Scientist: The target is the nucleoid-associated protein HOY79_15340 from Streptomyces.

Target sequence: MPDEEQIDFSALADRAQRMQGAVADAQHDLRTMEATGHSTDGMVTATVSGESRVVDLRIHPSVIDPDDPDGLARLVLQAIDNAHATVDEQRTEVFSGITGGLQGILAGLHGEPSEPAVVPQFSKYRARQ

Starting minibinder: NNSWKKKLKKAAKAGGANSAEGRILILELAAEMLALIAKLAKKAKKKKKMNNKELRKLVAKFVKEIRKLLSGSMSIEEALKVIEELDKLISQ

Predicted complex (target, then binder):
């Protein structure tokens, strides 16, 4: 356990404010986040929001076969599943970055050397429509 | 804590602490705990009710609770009890 005399009270309010700001930024990024997923052949593309709602679906005419509607449905489900997997990865990166930053803030209160935190650039995940 | 109860209910419906709603709630709780610790420390120094050694021990205790919450070793319900404890200490 670190020595209690190593706690930096002078920075405590500033660290609390930074923590609240980082959480607010994450909430904004999660609300605006979108991700795409493709069928294996690339002919169907789905777009999913950060709230896991499907917001766009694009189907190349080459996979529209009236004699095989189940084939098209399978490609659509595949694209949607892949879009959800991608948005789940993006959300995990946001949470990991914020958690790492918060752990660094908390380590500074105990006087431990902080490791440089890797924080994802939130603008990297902004919606593309 | 009607605001927290509503957020906890939404997170439970979405899949609990591992859902997106649950994860952001954990972050919000951690941020609130740290803000309350800062308020407690400021008030305790102003009223001179604790020496610096006692205050450091108290702050270290609650910072440890935040670490447990972020690591998954503390439930959201346990976090709400910590917030209640901090509110009581600040009110003294």
């Amino acid at each position: 356990m670190p020595d209690e005399e190593q706690i930096d009270f002078s920075a405590l309010a500033d660290r609390a404010q930074r923590m609240q700001g980082a959480v607010a930024d994450a909430q904004h990024d999660l609300r605006t986040m979108e991700a795409t997923g493709h069928s294996t052949d690339g002919m169907v593309t789905a777009t999913v929001s950060g709230e896991s709602r499907v917001v766009d679906l694009r189907i190349h005419p080459s996979v529209i076969d009236p004699d095989d509607p189940d084939g098209l449905a399978r490609l659509v489900l595949q694209a949607i599943d892949n879009a959800h997997a991608t948005v789940d990865e993006q959300r995990t990166e946001v949470f990991s970055g914020i958690t790492g930053g918060l752990q660094g803030i908390l380590a500074g209160l105990h006087g431990e050397p902080s490791e440089p935190a890797v924080v994802p650039q939130f603008s990297k995940y902004r919606a593309r429509q | 804590n009607n605001s927290w109860k509503k957020k906890l209910k939404k997170a439970a419906k979405a899949g609990g602490a591992n859902s997106a709603e649950g994860r952001i709630l954990i972050l919000e709780l951690a941020a609130e705990m740290l803000a309350l610790i800062a308020k407690l420390a400021k008030k305790a120094k102003k009223k001179k009710k604790m020496n610096n050694k006692e205050l450091r021990k108290l702050v270290a205790k609650f910072v440890k609770e935040i670490r447990k919450l972020l690591s998954g070793s503390m439930s959201i319900e346990e976090a709400l009890k910590v917030i209640e404890e901090l509110d009581k200490l600040i009110s003294q």

All structures and binding outcomes here are computed, not measured.

The binder's R67, in helix 3, rests against target L106. Is the R67V variant better, worse or the same as the starting design?

Colleague: Worse, by prediction. The pose shifts, valine meets target L102 instead, and helix 2 loses contacts with target A16 and Q20. Arginine's long side chain may provide reach that valine lacks.

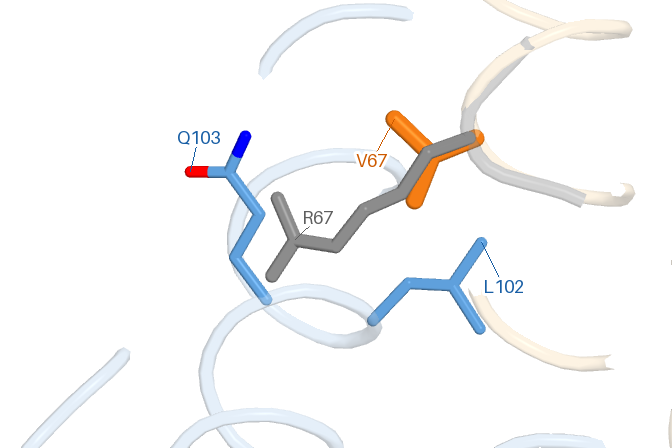
R67V near target L102 and Q103, with the old side chain gray, the new one orange and target residues blue. The close-ups each come from a single predicted structure, whose polar contacts are dashed; the text follows the consensus of the predictions, so the two can differ.

Scientist: Binder A38, in helix 2, touches target L12. Should I worry about A38L?

Colleague: No, it seems to leave predicted binding alone. Leucine reaches target F9 and L109 as well as L12, so there is apparently room, but the added contact brings no clear gain. Alanine stays.

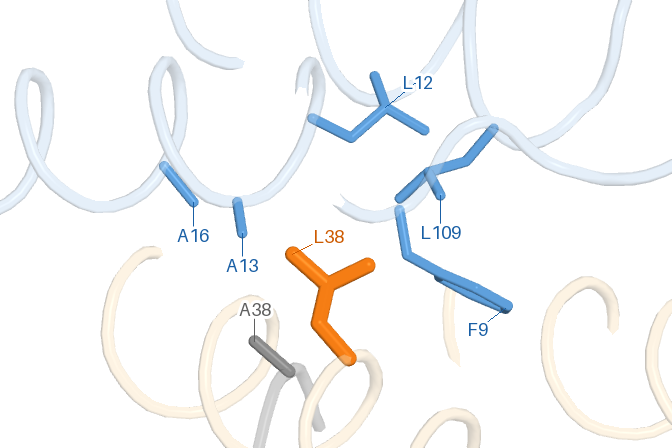
A38L with target F9, L12 and L109.

Scientist: Binder A30, in helix 2, has no steady contact, while V63, in helix 3, lies against target L106 and H110. What happens to binding with A30G/V63D?

Colleague: It likely goes down. Glycine grazes target M19, and aspartate hydrogen-bonds to H110 but leaves L106. A charge beside that leucine may be costly, or glycine may loosen the helix.

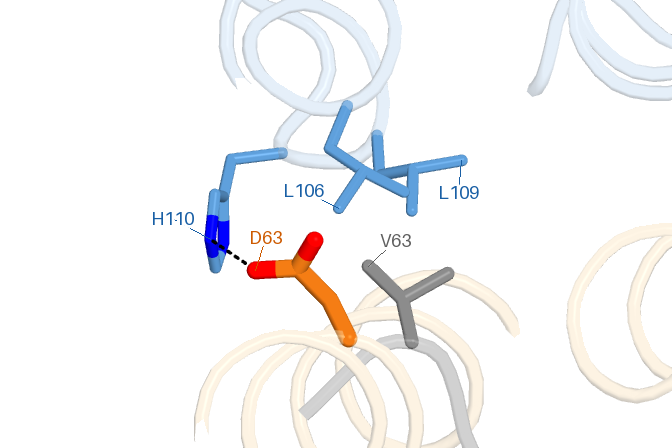
V63D with target L106, L109 and H110.

Scientist: Binder L27, in helix 2, contacts target V23, F95 and I98, and L70, in helix 3, contacts target L102. Is L27F/L70Q better, worse or the same?

Colleague: Worse, in the prediction. The binder repositions, with phenylalanine keeping F95 and I98 but trading V23 for target Q27, L30 and V94. Glutamine leaves L102, touches F95 and hydrogen-bonds to target S96. Either the bulkier ring or the loss of leucine pairing could be responsible.

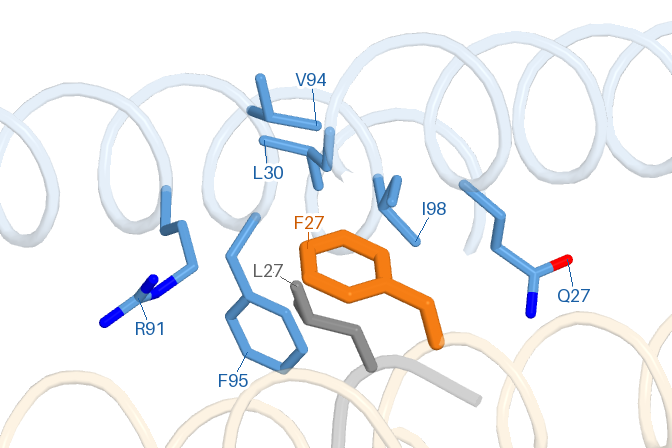
L27F with target Q27, L30, V94, F95 and I98.

Scientist: What about L70Y alone, replacing that same partner of target L102? Should I be concerned?

Colleague: Yes, binding is predicted to worsen. Tyrosine moves to target F95 and T99, and in the shifted pose helix 2 loses contacts with target L12 and Q20. Like glutamine, it abandons L102, suggesting that leucine fits this spot better.

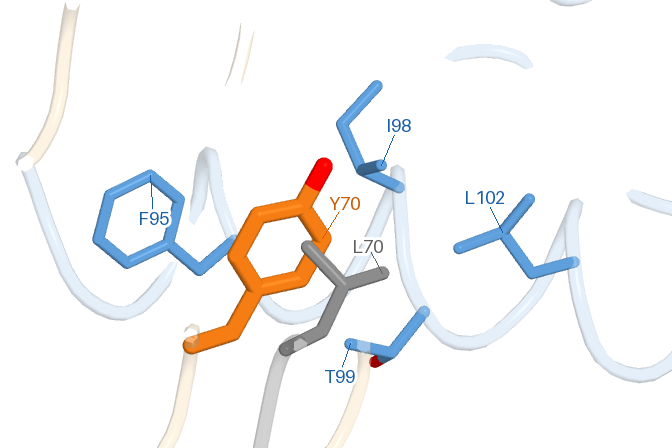
L70Y with target F95, T99 and L102.

Scientist: Binder A30 has no steady partner, and R67 leans on target L106. What happens with A30Y/R67Y?

Colleague: Binding likely drops. Y30 reaches target M19 and L102, and Y67 touches Q103 and L106, while binder A31 loses target Q20. These contacts don't clearly explain the decline, and neither change can be singled out.

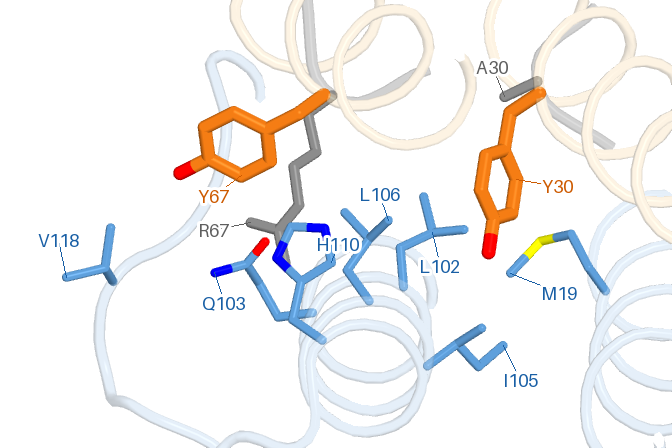
A30Y/R67Y with target M19, L102, Q103 and L106.

Scientist: In helix 2, binder R23 touches target F95, and L27 touches V23, F95 and I98. In helix 3, R56 hydrogen-bonds to the target's E4 backbone and contacts E5 and I7. Is R23I/L27V/R56L better, worse or unchanged?

Colleague: The prediction is worse, with a shifted pose. Isoleucine keeps F95, valine loses I98, and leucine retains only I7. Giving up arginine's hydrogen bond and charge at the target's acidic N-terminus plausibly contributes, as might valine's shorter reach.

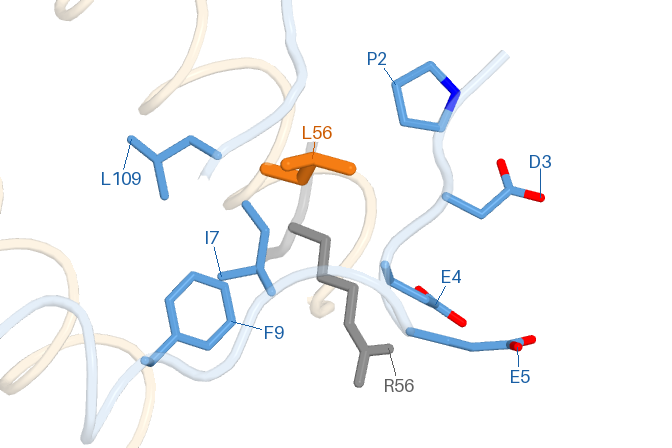
R56L with target D3, E4, E5 and I7.

Scientist: Binder L34, in helix 2, sits against target A16, M19 and I105. V59, in helix 3, touches target F9, and L70 touches L102. Is L34R/V59Y/L70Q cause for worry?

Colleague: Yes, predicted binding is far worse, and no reliable arrangement emerges. Putting arginine among nonpolar side chains is one suspect, but the other changes could also contribute.

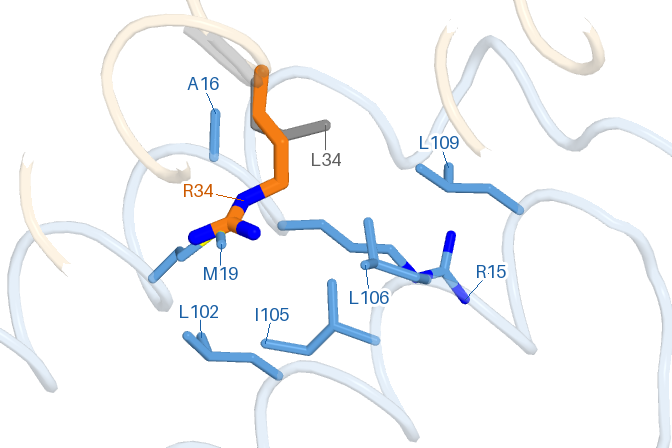
L34R overlaid on the earlier pose, with target A16, M19 and I105.

Scientist: What happens with A30F alone, at that binder position without a steady contact?

Colleague: Binding likely falls sharply, and the model cannot place the binder with confidence. Crowding is possible, but tyrosine found room here alongside R67Y, so size alone is an incomplete explanation.

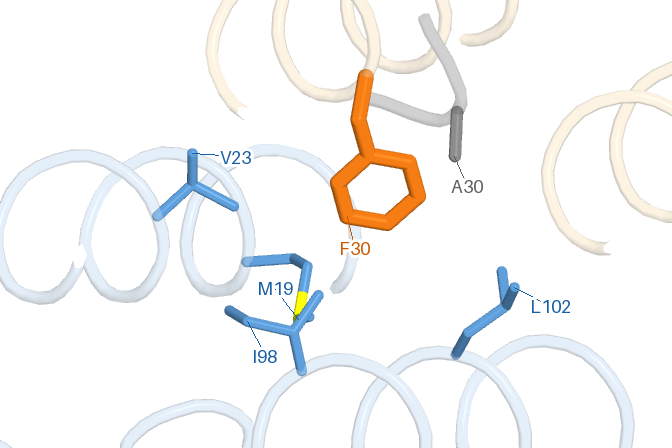
A30F with target M19, V23, I98 and L102.

Scientist: Binder A31, in helix 2, touches target M19 and Q20, and L34 touches A16, M19 and I105. Is A31L/L34K better, worse or the same?

Colleague: Far worse, as modelled, with no dependable pose. Both variants with a positive charge at 34 fare badly, which fits a nonpolar site, though neither isolates that change.

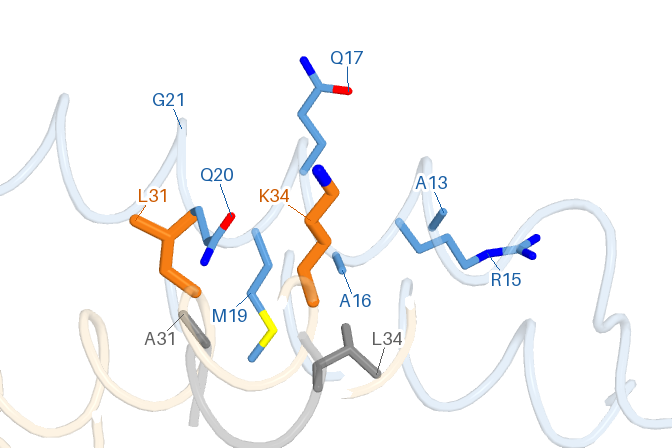
A31L/L34K overlaid on the earlier pose, with target A16, M19 and Q20.

Scientist: Should I worry about L34S alone, given the leucine's contacts with target A16, M19 and I105?

Colleague: Yes, binding is expected to weaken. The pose moves, and serine touches target M19 and Q20 but loses A16 and I105. Leucine probably bridges the two target helices in a way a small polar side chain cannot.

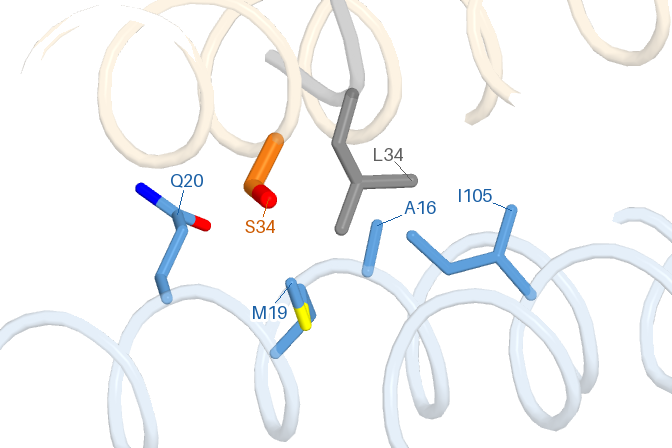
L34S with target A16, M19, Q20 and I105.

Scientist: Binder A35, in helix 2, only grazes target A16 and Q20. What happens with A35K?

Colleague: Binding likely goes up, making this the best design so far. Lysine lies against Q20, and its long chain and charged tip may suit that polar edge. The pose also shifts, bringing binder A20 to target E51 and R23 to target R91 while other contacts lapse, so the benefit may not be purely local.

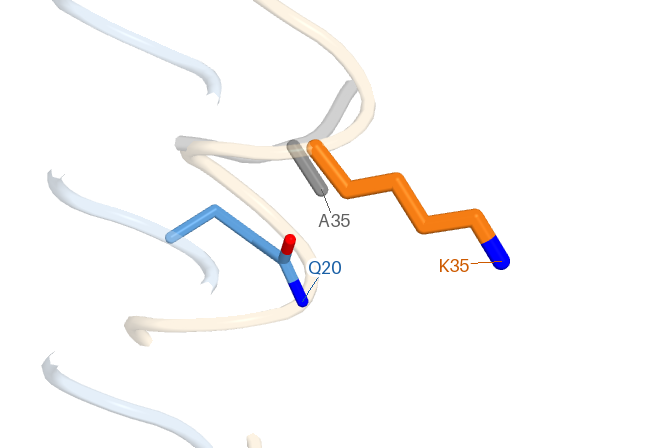
A35K with target Q20.

Scientist: With K35 kept, binder A20 in helix 2 touches target E51, and R23 touches R91 and F95. Is A20V/R23Q better, worse or the same as the best design so far?

Colleague: Worse, by prediction. Valine adds target G50, and glutamine keeps F95 but trades R91 for F122. Binder I24 loses target Q27 and I26 loses F95, so poorer packing nearby may outweigh the additions.

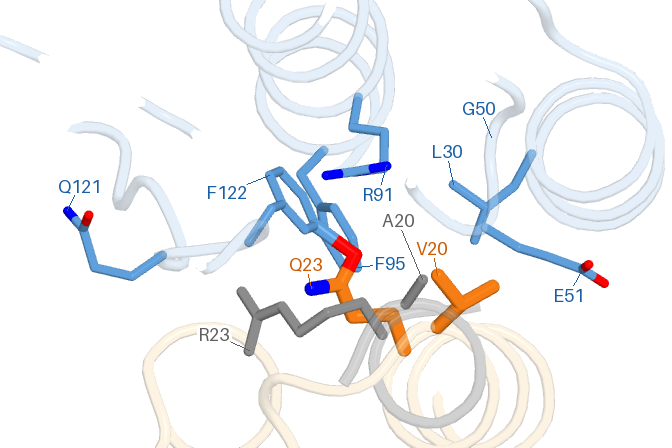
A20V/R23Q with target G50, E51, R91, F95 and F122.

Scientist: Binder A12 in helix 1, K46 in helix 2 and K49 in a loop have no steady target contacts. Should A12K/K46R/K49L worry me?

Colleague: No, predicted binding is about the same, and the changes aren't kept. The pose shifts, but none of the new residues engages the target, which probably explains the tolerance.

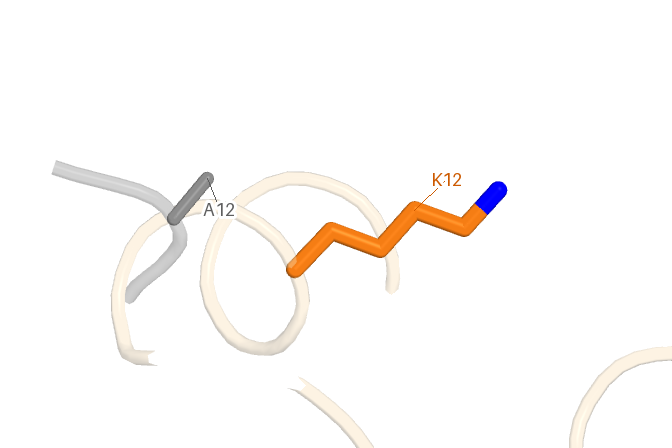
A12K, with no target residue close enough to draw.

Scientist: Binder I26, in helix 2, touches target F95, and V63 now touches L102 and L106. What happens with I26T/V63S?

Colleague: Binding likely stays put, so neither is adopted. Threonine loses F95, and serine just brushes target L106 and L109. In the shifted pose, binder I24 picks up F95 and L27 regains target I98, which may compensate.

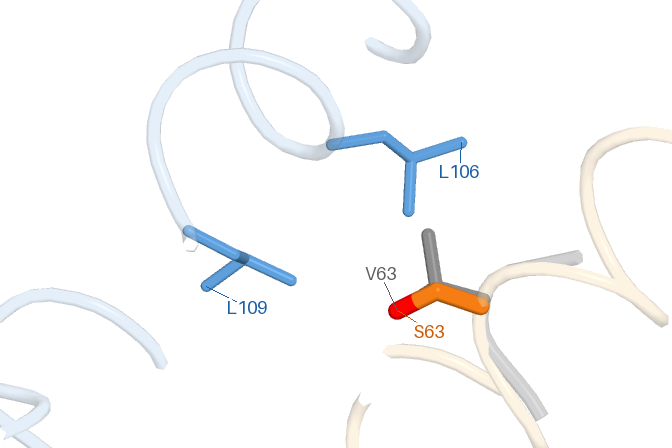
V63S with target L106 and L109.

Scientist: Binder A41, in helix 2, contacts target L12 and A13, and V63 still meets L102 and L106. Is A41G/V63A better, worse or the same?

Colleague: Better, in the prediction, and it becomes the best design so far. Glycine skims target F9, and alanine skims L106 and H110. The binder resettles, with I24 gaining target A26 and F95, and L27 gaining I98. Smaller side chains may let the helices seat better, but neither change can claim the credit alone.

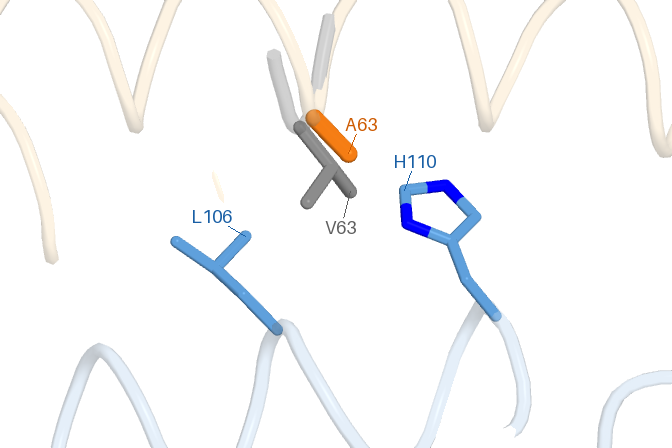
V63A with target L106 and H110.

Scientist: On that design, binder K9 in helix 1 has no steady partner. Any reason to worry about K9A?

Colleague: No, it seems to leave predicted binding alone. Alanine makes no steady contact either, as expected away from the interface. Lysine stays.

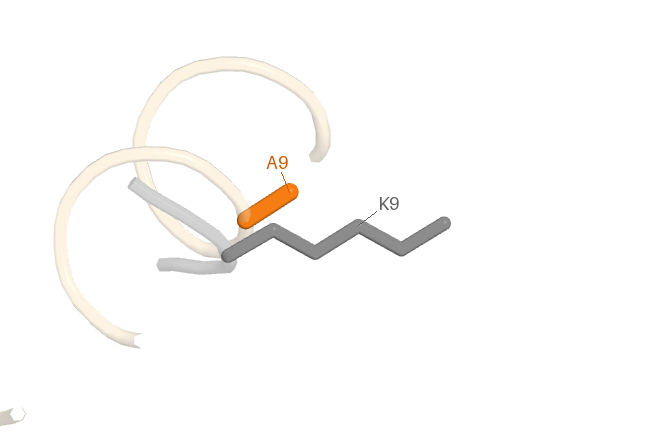
K9A, with no target residue close enough to draw.

Scientist: Binder A20 now lightly touches target L30, G50, R91 and F95. A31 contacts target M19 and Q20, and S73, in a loop, has no steady contact. What happens with A20N/A31V/S73K?

Colleague: Binding likely goes up, and these changes are kept. Asparagine rests on L30 and hydrogen-bonds to the G50 backbone, valine keeps M19 and Q20, and K73 has no steady partner. Binder K35 now hydrogen-bonds to Q20, replacing binder E32. The backbone bond and a fuller fit at 31 may both help, though their effects aren't separated.

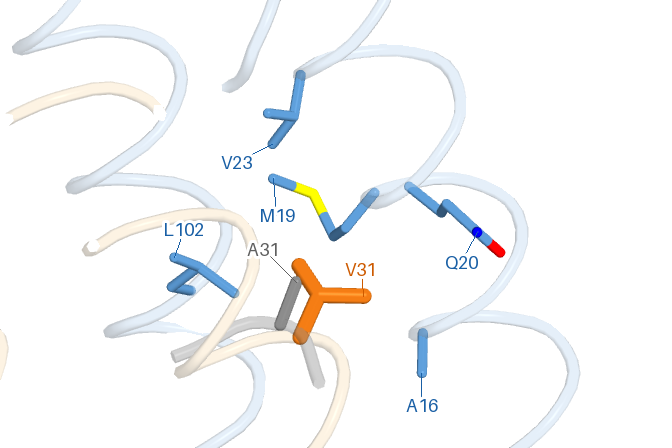
A31V with target M19, Q20 and V23.

Scientist: Which design is best overall?

Colleague: That last variant, which carries A20N/A31V/A35K/A41G/V63A/S73K. It is predicted to bind far better than the start, with a confidently modelled interface.

Final sequence: NNSWKKKLKKAAKAGGANSNEGRILILELAVEMLKLIAKLGKKAKKKKKMNNKELRKLVAKFAKEIRKLLSGKMSIEEALKVIEELDKLISQ

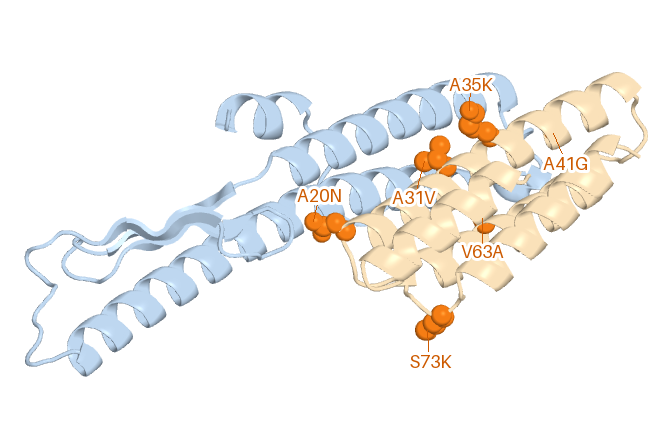
The final complex, with the target pale blue, the binder pale orange and the changed side chains as orange spheres.

Scientist: What does this target want from a binder?

Colleague: The predictions favor a nonpolar face on helices 2 and 3. Binder I24 and L27 cover target V23 and F95, V31 meets M19, L34 meets I105, and I66 and L70 meet L106 and L102. Binder L55 and V59 pack against target F9. Small residues suit 41 and 63, at least together.

Around that face, they favor polar side chains that reach a partner: binder N20 to the target's G50 backbone, K35 to Q20, R56 to the acidic N-terminus, and R67 across L106 to a salt bridge with E112.

The single changes argue against phenylalanine at 30, serine at 34, valine at 67 and tyrosine at 70. Less certainly, the combinations warn against positive charge at 34, aspartate at 63, glutamine at 70 and replacing L27. Extra contacts alone don't ensure better predicted binding.